The target is a cAMP-binding protein from the Bacteroidota, and the stretch used here may be only one domain of it. Everything said below about structure or binding is a model's prediction; none of it has been measured at the bench.

Target sequence: MTEKDKLFLFFSNEFPFNKEGLEEFINSFTSKHYSKGHILLKNGKTENELRFLDEGVVREFYSNESKEKNINFYLDSEFITDFYSFVSENPTNKYQECITDIKLRVISKKGFQEFLSKYMCGKLFVDEIFQRIIDRKEKELMRHFMNTAEENYNELIQSKPNWLQQIPQYHIASYLGITPETLSRIRKRIS

The site combines a greasy patch with a polar, charged rim. Leu141, Met142, Phe145 and Met146 lie on a target helix that also carries Lys137 and Glu138. Alongside are strand residues Tyr62, Glu68 and Lys69, and loop residues Asn64, Lys67, Asn93 and Lys94.

The binder is a 65-residue minibinder, and its first and third helices face the target. In the starting model, helix 1 places Val14 and Phe17 over the greasy patch, while Arg7 forms a salt bridge with the target's Glu151. Helix 3 brings Phe49, Leu50, Leu51, Glu52 and Leu54 to the surface.

Starting binder: MPTPEERERRAELVDLFYEIEDAIGEGNIERARELEEAFERRSTDEDYFLLEALMQPLARQLRRS

This is the structural model for those sequences.
Amino acid sequence: MTEKDKLFLFFSNEFPFNKEGLEEFINSFTSKHYSKGHILLKNGKTENELRFLDEGVVREFYSNESKEKNINFYLDSEFITDFYSFVSENPTNKYQECITDIKLRVISKKGFQEFLSKYMCGKLFVDEIFQRIIDRKEKELMRHFMNTAEENYNELIQSKPNWLQQIPQYHIASYLGITPETLSRIRKRIS
Amino acid sequence: MPTPEERERRAELVDLFYEIEDAIGEGNIERARELEEAFERRSTDEDYFLLEALMQPLARQLRRS
């Protein structure tokens, strides 16, 4: 049954495919496996594929010559595509690195557009769906920028407890903009 | 921990970011460029590092206009 597949569910909920078309579409994705440490997306490259994470953990970070900072994590059963770069065709300013071995399903932007043409899904319709994802991530980053580390940690407890369970503490500390020792103190005080 | 002055500057930068987005959405590119310049004047290197993931896309939109 494909009905438990979150990739299937995303497209069935958002796009007007019939069941047979949706199954054909999902089956057109290519399975890929990458080892821990592999860089999936690099500053200056344009995102040209939909990438759905089936297993493992990916960190997303910004880096310049002197600093890096984790700005997001992706865990099982979600898209890791840089949707801003995908929609706009602008180069990304972000990196994505596998922090475990991972399994992905991917389809090229061209293959996705070709499939959509069969179902009369215009670019404007598709872009509106992806723009909601872009807008949500933008708001999350702005809130993260404005909050203290403790406020951001409290949000993780409420909204992302799986991050706290699955991601190494030093990566969480980078996300919060604090040292691992400071994170340990915050965890003890709050728990 | 940000100081009160740092929190106020960050709040101003967030407000400017959204004003830039609004100006671009309204087609008011001249205002968007004025706001982007104000953003740069108000930000430190640290602020810019933290917000660059958001600002780079806006700067590209302004260059296209």
């Amino acid at each position: 049954m494909t009905e438990k597949d979150k990739l299937f569910l995303f497209f069935s909920n958002e796009f007007p495919f019939n069941k047979e078309g949706l199954e054909e579409f999902i089956n057109s994705f290519t399975s890929k496996h990458y080892s821990k440490g592999h860089i999936l997306l690099k500053n200056g490259k344009t995102e040209n594929e939909l990438r759905f994470l089936d297993e493992g953990v990916v960190r997303e970070f910004y880096s310049n010559e002197s600093k890096e900072k984790n700005i997001n994590f992706y865990l099982d059963s979600e898209f890791i595509t840089d949707f801003y770069s995908f929609v706009s065709e602008n180069p990304t300013n972000k990196y994505q690195e596998c922090i475990t071995d991972i399994k992905l399903r991917v389809i090229s932007k061209k293959g996705f557009q070709e499939f959509l043409s069969k179902y009369m899904c215009g670019k404007l319709f598709v872009d509106e769906i992806f723009q909601r994802i872009i807008d949500r991530k933008e708001k999350e980053l702005m809130r993260h920028f404005m909050n203290t580390a403790e406020e951001n940690y409290n949000e993780l407890i409420q909204s992302k407890p799986n991050w706290l369970q699955q991601i190494p503490q030093y990566h969480i500390a980078s996300y919060l903009g604090i040292t691992p020792e400071t994170l340990s103190r915050i965890r003890k005080r709050i728990s | 921990m940000p100081t009160p002055e740092e929190r106020e500057r960050r709040a101003e930068l967030v407000d400017l970011f959204y004003e830039i987005e609004d100006a671009i959405g309204e087609g008011n590119i001249e205002r968007a460029r004025e706001l982007e310049e104000a953003f740069e004047r108000r930000s430190t290197d640290e602020d810019y590092f933290l917000l660059e993931a958001l600002m780079q896309p806006l700067a590209r939109q302004l260059r296209r206009s």

Trial 1 is L50Q, on helix 3. Leu50 rests against the target's Lys69 and Phe145. The L50Q variant binds the target much better, probably, and becomes the best design so far. Gln50 keeps both neighbors and adds a hydrogen bond to Lys69, and the binder's Leu13 now touches Phe145. A polar side chain probably suits a spot shared by a lysine and an aromatic ring.

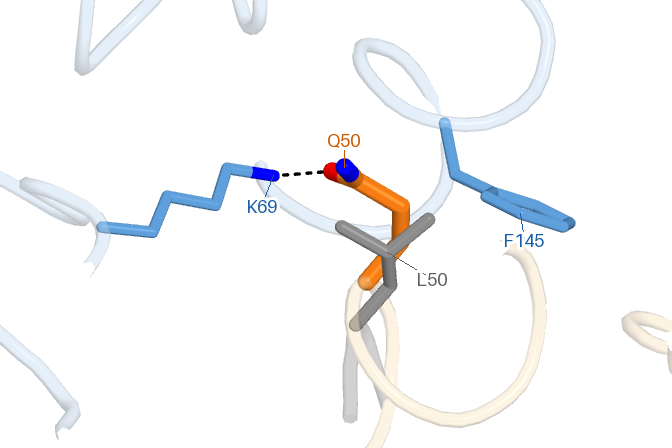
Close-up of L50Q, with the old side chain gray, the new one orange, and the target's Lys69 and Phe145 blue. These views use one predicted model apiece and draw its polar contacts as dashes; the text follows the consensus of the predictions, so the two can differ.

Trial 2 is L51R, one residue along. Leu51 sits against the target's Met142 and Phe145. Binding verdict, L51R in the binder: much worsened, by prediction, so the mutation is dropped. The model finds no reliable placement for Arg51. A likely reason is that a charged side chain is a poor match for this greasy surface.

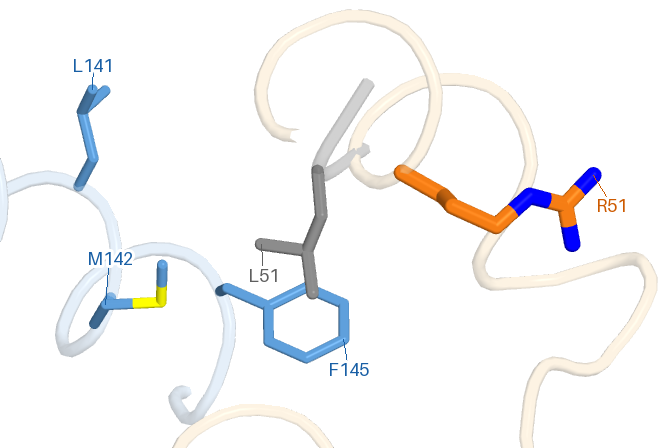
Close-up of L51R near the target's Leu141, Met142 and Phe145.

Trial 3 is E52Q. Glu52, also on helix 3, hydrogen-bonds to the target's Tyr62 and Asn64 and lies against Tyr62. Computationally, the binder carrying E52Q binds unfavorably compared with the best design so far, which stays in place. Gln52 still touches Tyr62, but its side chain makes neither hydrogen bond; its backbone bonds to Asn93 instead. The loss of the negative charge and those two bonds probably matters.

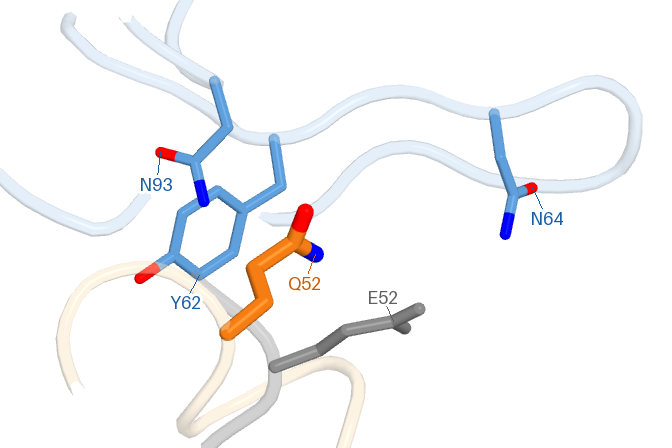
Close-up of E52Q near the target's Tyr62, Asn64 and Asn93.

Trial 4 is F49I. Phe49 spreads over the target's Tyr62, Asn64, Lys67, Glu68 and Lys69. Against the target, the F49I form is predicted to perform far worse than the best design so far, and it is set aside. Ile49 reaches only Tyr62 and Lys67. The smaller side chain, with no aromatic ring, probably covers too little of this surface.

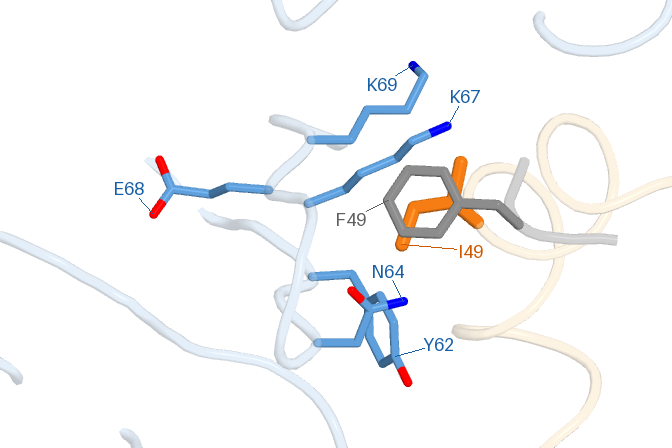
Close-up of F49I near the target's Tyr62, Asn64, Lys67, Glu68 and Lys69.

Trial 5 is A53R. Ala53 is a small helix 3 residue that touches the target's Tyr62, while its backbone hydrogen-bonds to Asn93. The A53R variant binds the target much worse, probably, and is not kept. Arg53 retains both interactions and adds contacts with Ile71 and Lys94, so a count of neighbors doesn't explain the result. One possible cause is the new positive charge beside Lys94.

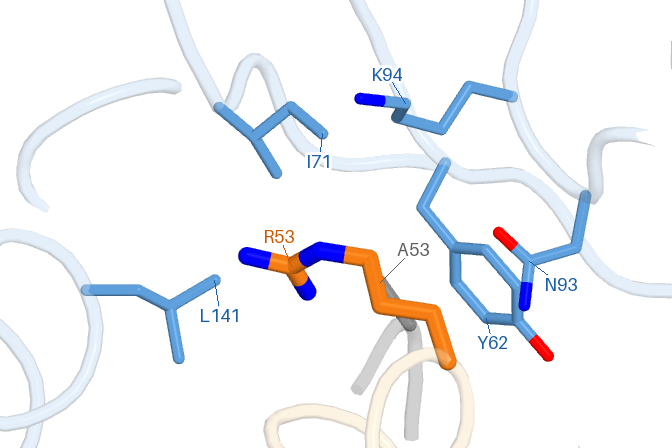
Close-up of A53R near the target's Tyr62, Ile71, Asn93, Lys94 and Leu141.

Trial 6 is E52L, which replaces the same Glu52 and its hydrogen bonds to the target's Tyr62 and Asn64. Binding verdict, E52L in the binder: much worsened, in the model's estimate, and the best design so far stands. Leu52 still lies against Tyr62, but a hydrocarbon side chain cannot hydrogen-bond, so both polar links are gone. That probably accounts for at least part of the drop.

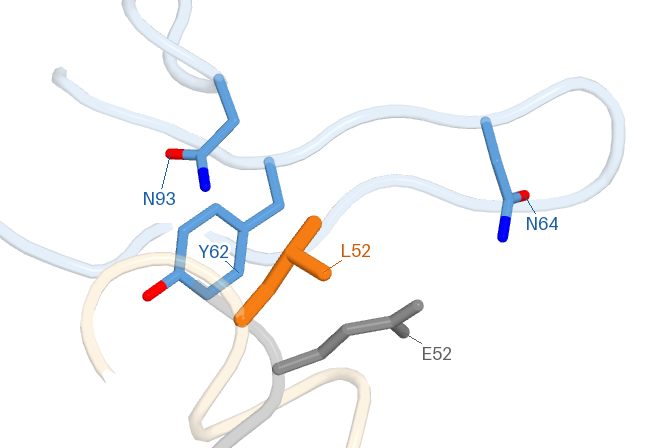
Close-up of E52L near the target's Tyr62, Asn64 and Asn93.

Trial 7 is E52F, at the position where Glu52 bonds to Tyr62 and Asn64 on the target. Computationally, the binder carrying E52F binds very unfavorably compared with the best design so far, and the mutation is discarded. Phe52 touches Tyr62 and nothing else. Ring against ring might look attractive, but it apparently doesn't make up for the lost hydrogen bonds.

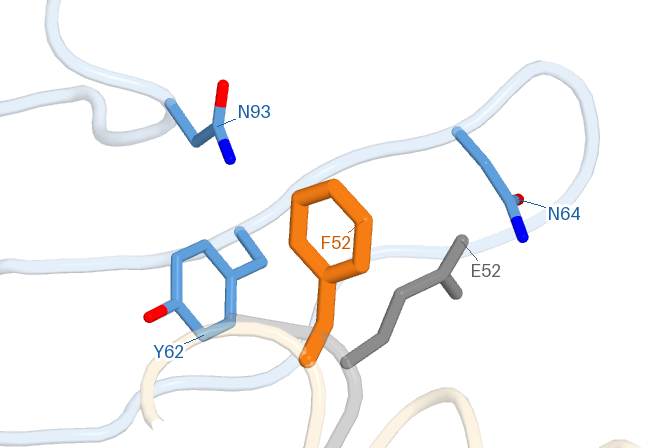
Close-up of E52F near the target's Tyr62, Asn64 and Asn93.

Trial 8 is F49L, a second replacement for the Phe49 that covers the target's Tyr62, Asn64, Lys67, Glu68 and Lys69. Against the target, the F49L form is predicted to perform far worse than the best design so far, which is unchanged. Leu49 has no dependable position in the model. As with isoleucine, the likely problem is the loss of the large, flat aromatic ring.

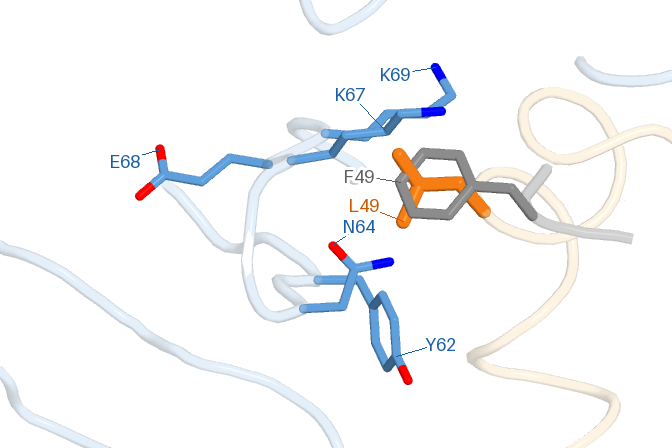
Close-up of F49L near the target's Tyr62, Asn64, Lys67, Glu68 and Lys69.

Trial 9 is E52K/Q56I. Glu52 makes its usual bonds to the target's Tyr62 and Asn64, and Gln56, one turn further along helix 3, hydrogen-bonds to Asn93. The E52K/Q56I variant binds the target much worse, probably, and neither mutation is carried forward. Lys52 touches Tyr62 without a side-chain hydrogen bond, and Ile56 merely rests against Asn93. Polar links are lost at both positions, and the trial cannot divide the blame.

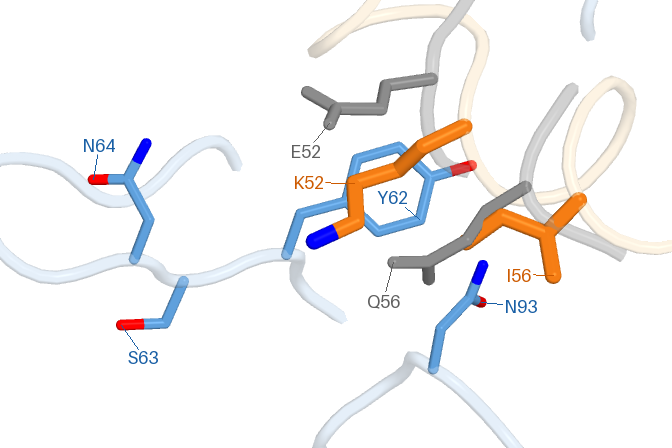
Close-up of E52K/Q56I near the target's Tyr62, Ser63, Asn64 and Asn93.

Trial 10 is E52N, again in place of the Glu52 that bonds to the target's Tyr62 and Asn64. Binding verdict, E52N in the binder: much worsened, as modelled, so glutamate stays. Asn52 keeps the hydrogen bond to Tyr62 but loses the one to Asn64. It is shorter than glutamate and uncharged, and either difference could contribute.

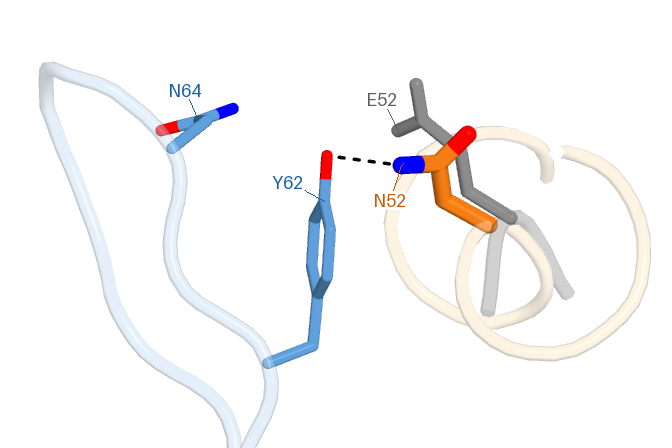
Close-up of E52N near the target's Tyr62 and Asn64.

Trial 11 is E52D, which keeps the negative charge of Glu52 on a shorter side chain. Computationally, the binder carrying E52D binds unfavorably compared with the best design so far, and it is not adopted. Asp52 still bonds to the target's Tyr62 but no longer to Asn64, and Gln56 loses its bond to Asn93. Charge alone seems not to be enough; reach probably counts too.

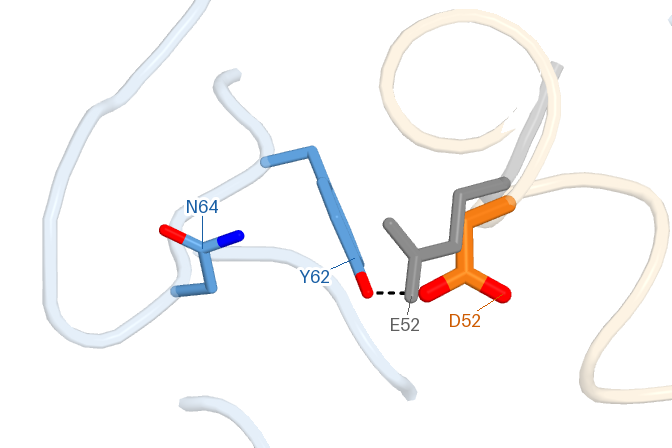
Close-up of E52D near the target's Tyr62 and Asn64.

Trial 12 is L51F/E52D. Leu51 lies on the target's Met142 and Phe145, and Glu52 bonds to Tyr62 and Asn64. Against the target, the L51F/E52D form is predicted to perform far worse than the best design so far, which remains the parent. Neither new side chain is placed reliably. E52D alone is predicted to cost less than this, so L51F probably adds harm, perhaps because the ring is too bulky here.

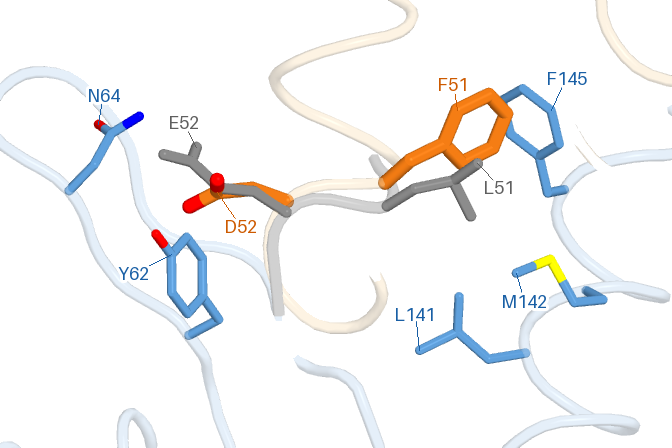
The L51F/E52D side chains laid onto the earlier design's pose, near the target's Tyr62, Asn64, Leu141, Met142 and Phe145.

Trial 13 is P2M, in the loop before helix 1. Pro2 touches the target's Thr148. The P2M variant binds the target better, probably, and becomes the best design so far. Met2 touches the same Thr148, so the listed contacts don't explain the gain.

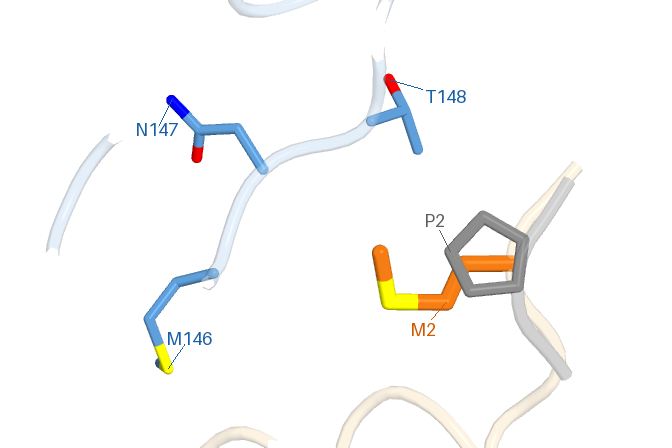
Close-up of P2M near the target's Met146, Asn147 and Thr148.

Trial 14 is E21K/L54Y. Glu21, on helix 1, sits close to the target's Glu138, which has the same charge; Leu54, on helix 3, touches Glu138 and Leu141. Binding verdict, E21K/L54Y in the binder: improved, by prediction, and both mutations are carried forward. Lys21 forms a salt bridge with Glu138, Tyr54 adds contact with Met142, and the binder's Tyr18 now hydrogen-bonds to Glu138. Replacing a repulsion with an attraction probably helps, though the two mutations' shares are not separated.

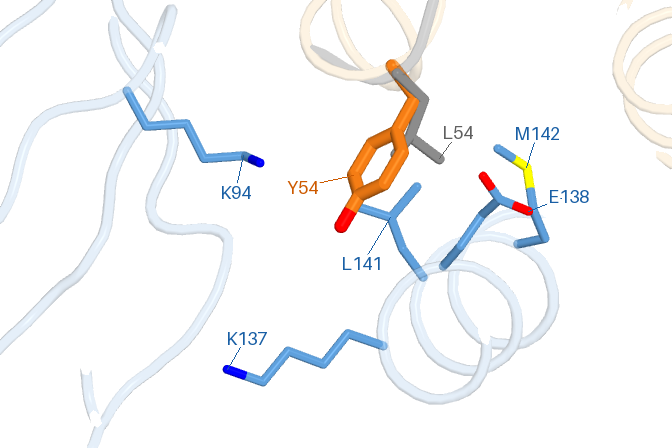
Close-up of L54Y, from the E21K/L54Y variant, near the target's Lys137, Glu138, Leu141, Met142 and Lys94.

Trial 15 is K21P, which replaces the lysine that pairs with the target's Glu138. Computationally, the binder carrying K21P binds unfavorably compared with the best design so far, so Lys21 stays. Pro21 has no lasting contact with the target, and Tyr18 loses its hydrogen bond to Glu138. The missing salt bridge is a likely reason.

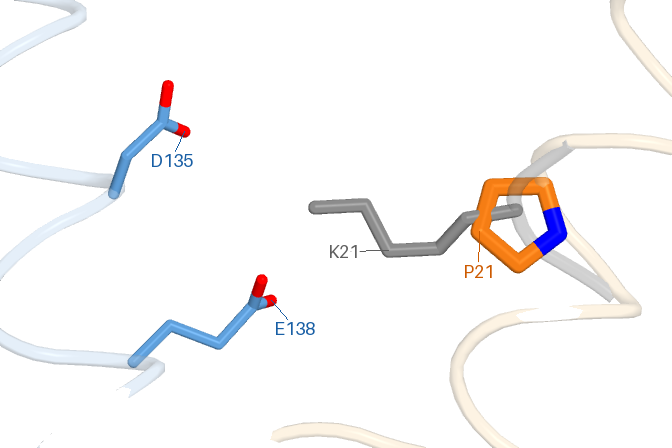
Close-up of K21P near the target's Asp135 and Glu138.

Trial 16 is R10K/E46M. Arg10, on helix 1, touches the target's Phe145 and Met146, and its side chain hydrogen-bonds to the backbone of Phe145 and Asn147; Glu46, on helix 3, forms a salt bridge with Lys67. Against the target, the R10K/E46M form is predicted to perform on a par with the best design so far, and it is not taken up. Lys10 keeps everything but the Asn147 bond, while Met46 has only a faint contact with Lys67. The contacts lost don't show up as a predicted cost.

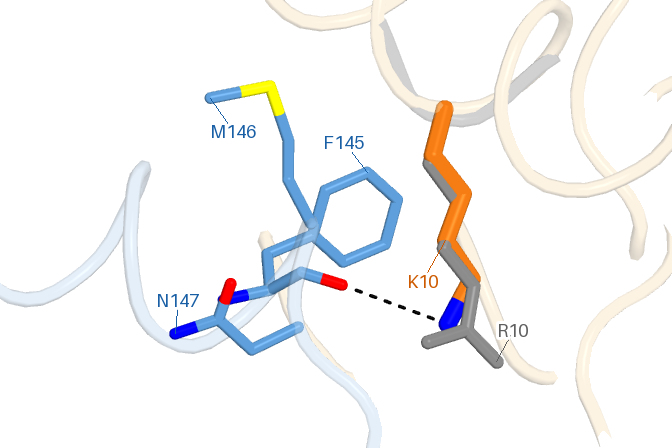
Close-up of R10K, from the R10K/E46M variant, near the target's Phe145, Met146 and Asn147.

Trial 17 is I29F, on helix 2, where Ile29 has no lasting contact with the target. The I29F variant binds the target about equally well, probably, and the best design so far is retained. Phe29 makes no lasting contact either, which fits a position away from the interface.

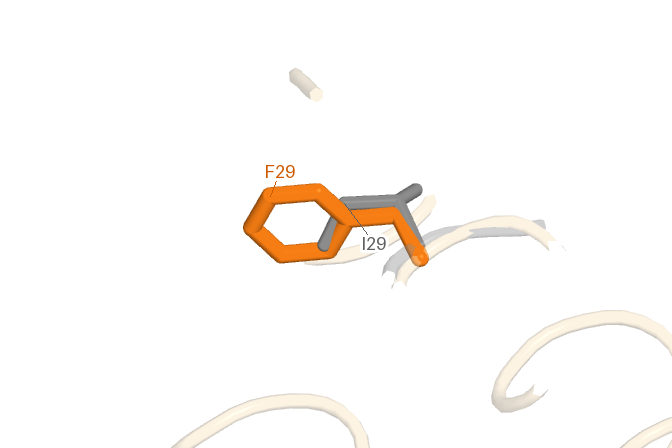
Close-up of I29F, where no target residue is close enough to be drawn.

Trial 18 is E46A/E52D. Glu46 forms the salt bridge with the target's Lys67, and Glu52 bonds to Tyr62 and Asn64. Binding verdict, E46A/E52D in the binder: worsened, the model suggests, and neither mutation is kept. Ala46 loses Lys67, and Asp52 again loses Asn64. E52D is also predicted to hurt by itself, so the part played by E46A is unclear.

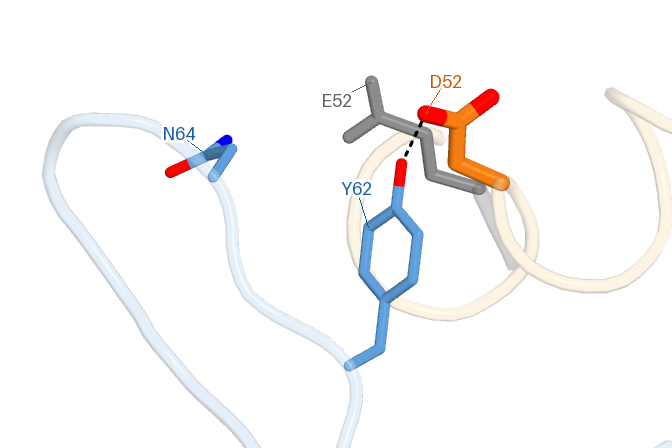
Close-up of E52D, from the E46A/E52D variant, near the target's Tyr62 and Asn64.

The best design overall is therefore the one from trial 14, carrying P2M, E21K, L50Q and L54Y. It is predicted to bind far better than the starting binder, through a confidently modelled interface.

Final binder: MMTPEERERRAELVDLFYEIKDAIGEGNIERARELEEAFERRSTDEDYFQLEAYMQPLARQLRRS

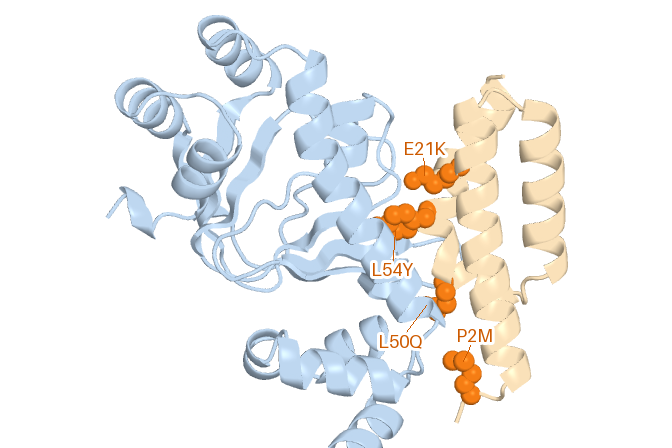
The whole final complex, with the target pale blue, the binder pale orange, and the side chains that differ from the start as orange spheres.

For this target, the predictions favor a binder whose third helix carries most of the specific demands. Position 49 wants a large aromatic side chain over Tyr62 and the Lys67 to Lys69 strand edge; isoleucine and leucine both fall far short. Position 50 favors glutamine, which can bond to Lys69 while touching Phe145. Position 51 favors leucine against Met142 and Phe145: arginine looks very poor, and phenylalanine is doubtful, having been tried only alongside E52D.

Position 52 is the strictest. Glutamate bonds to both Tyr62 and Asn64, and every substitute tried there is predicted to be worse, with or without a partner mutation. Position 53 should stay small, since arginine is heavily penalized. Glutamine at 56 is worth keeping for its bond to Asn93, although its replacement was tried only together with E52K.

Near Glu138, the predictions favor a positive charge at position 21 and tyrosine at 54, though their separate contributions remain unknown. Avoid a negative charge or proline at 21. Methionine at position 2 is favored for reasons the contacts don't reveal. Positions 10 and 46 look more tolerant, given the even result for R10K/E46M, and position 29 seems to have little bearing on binding.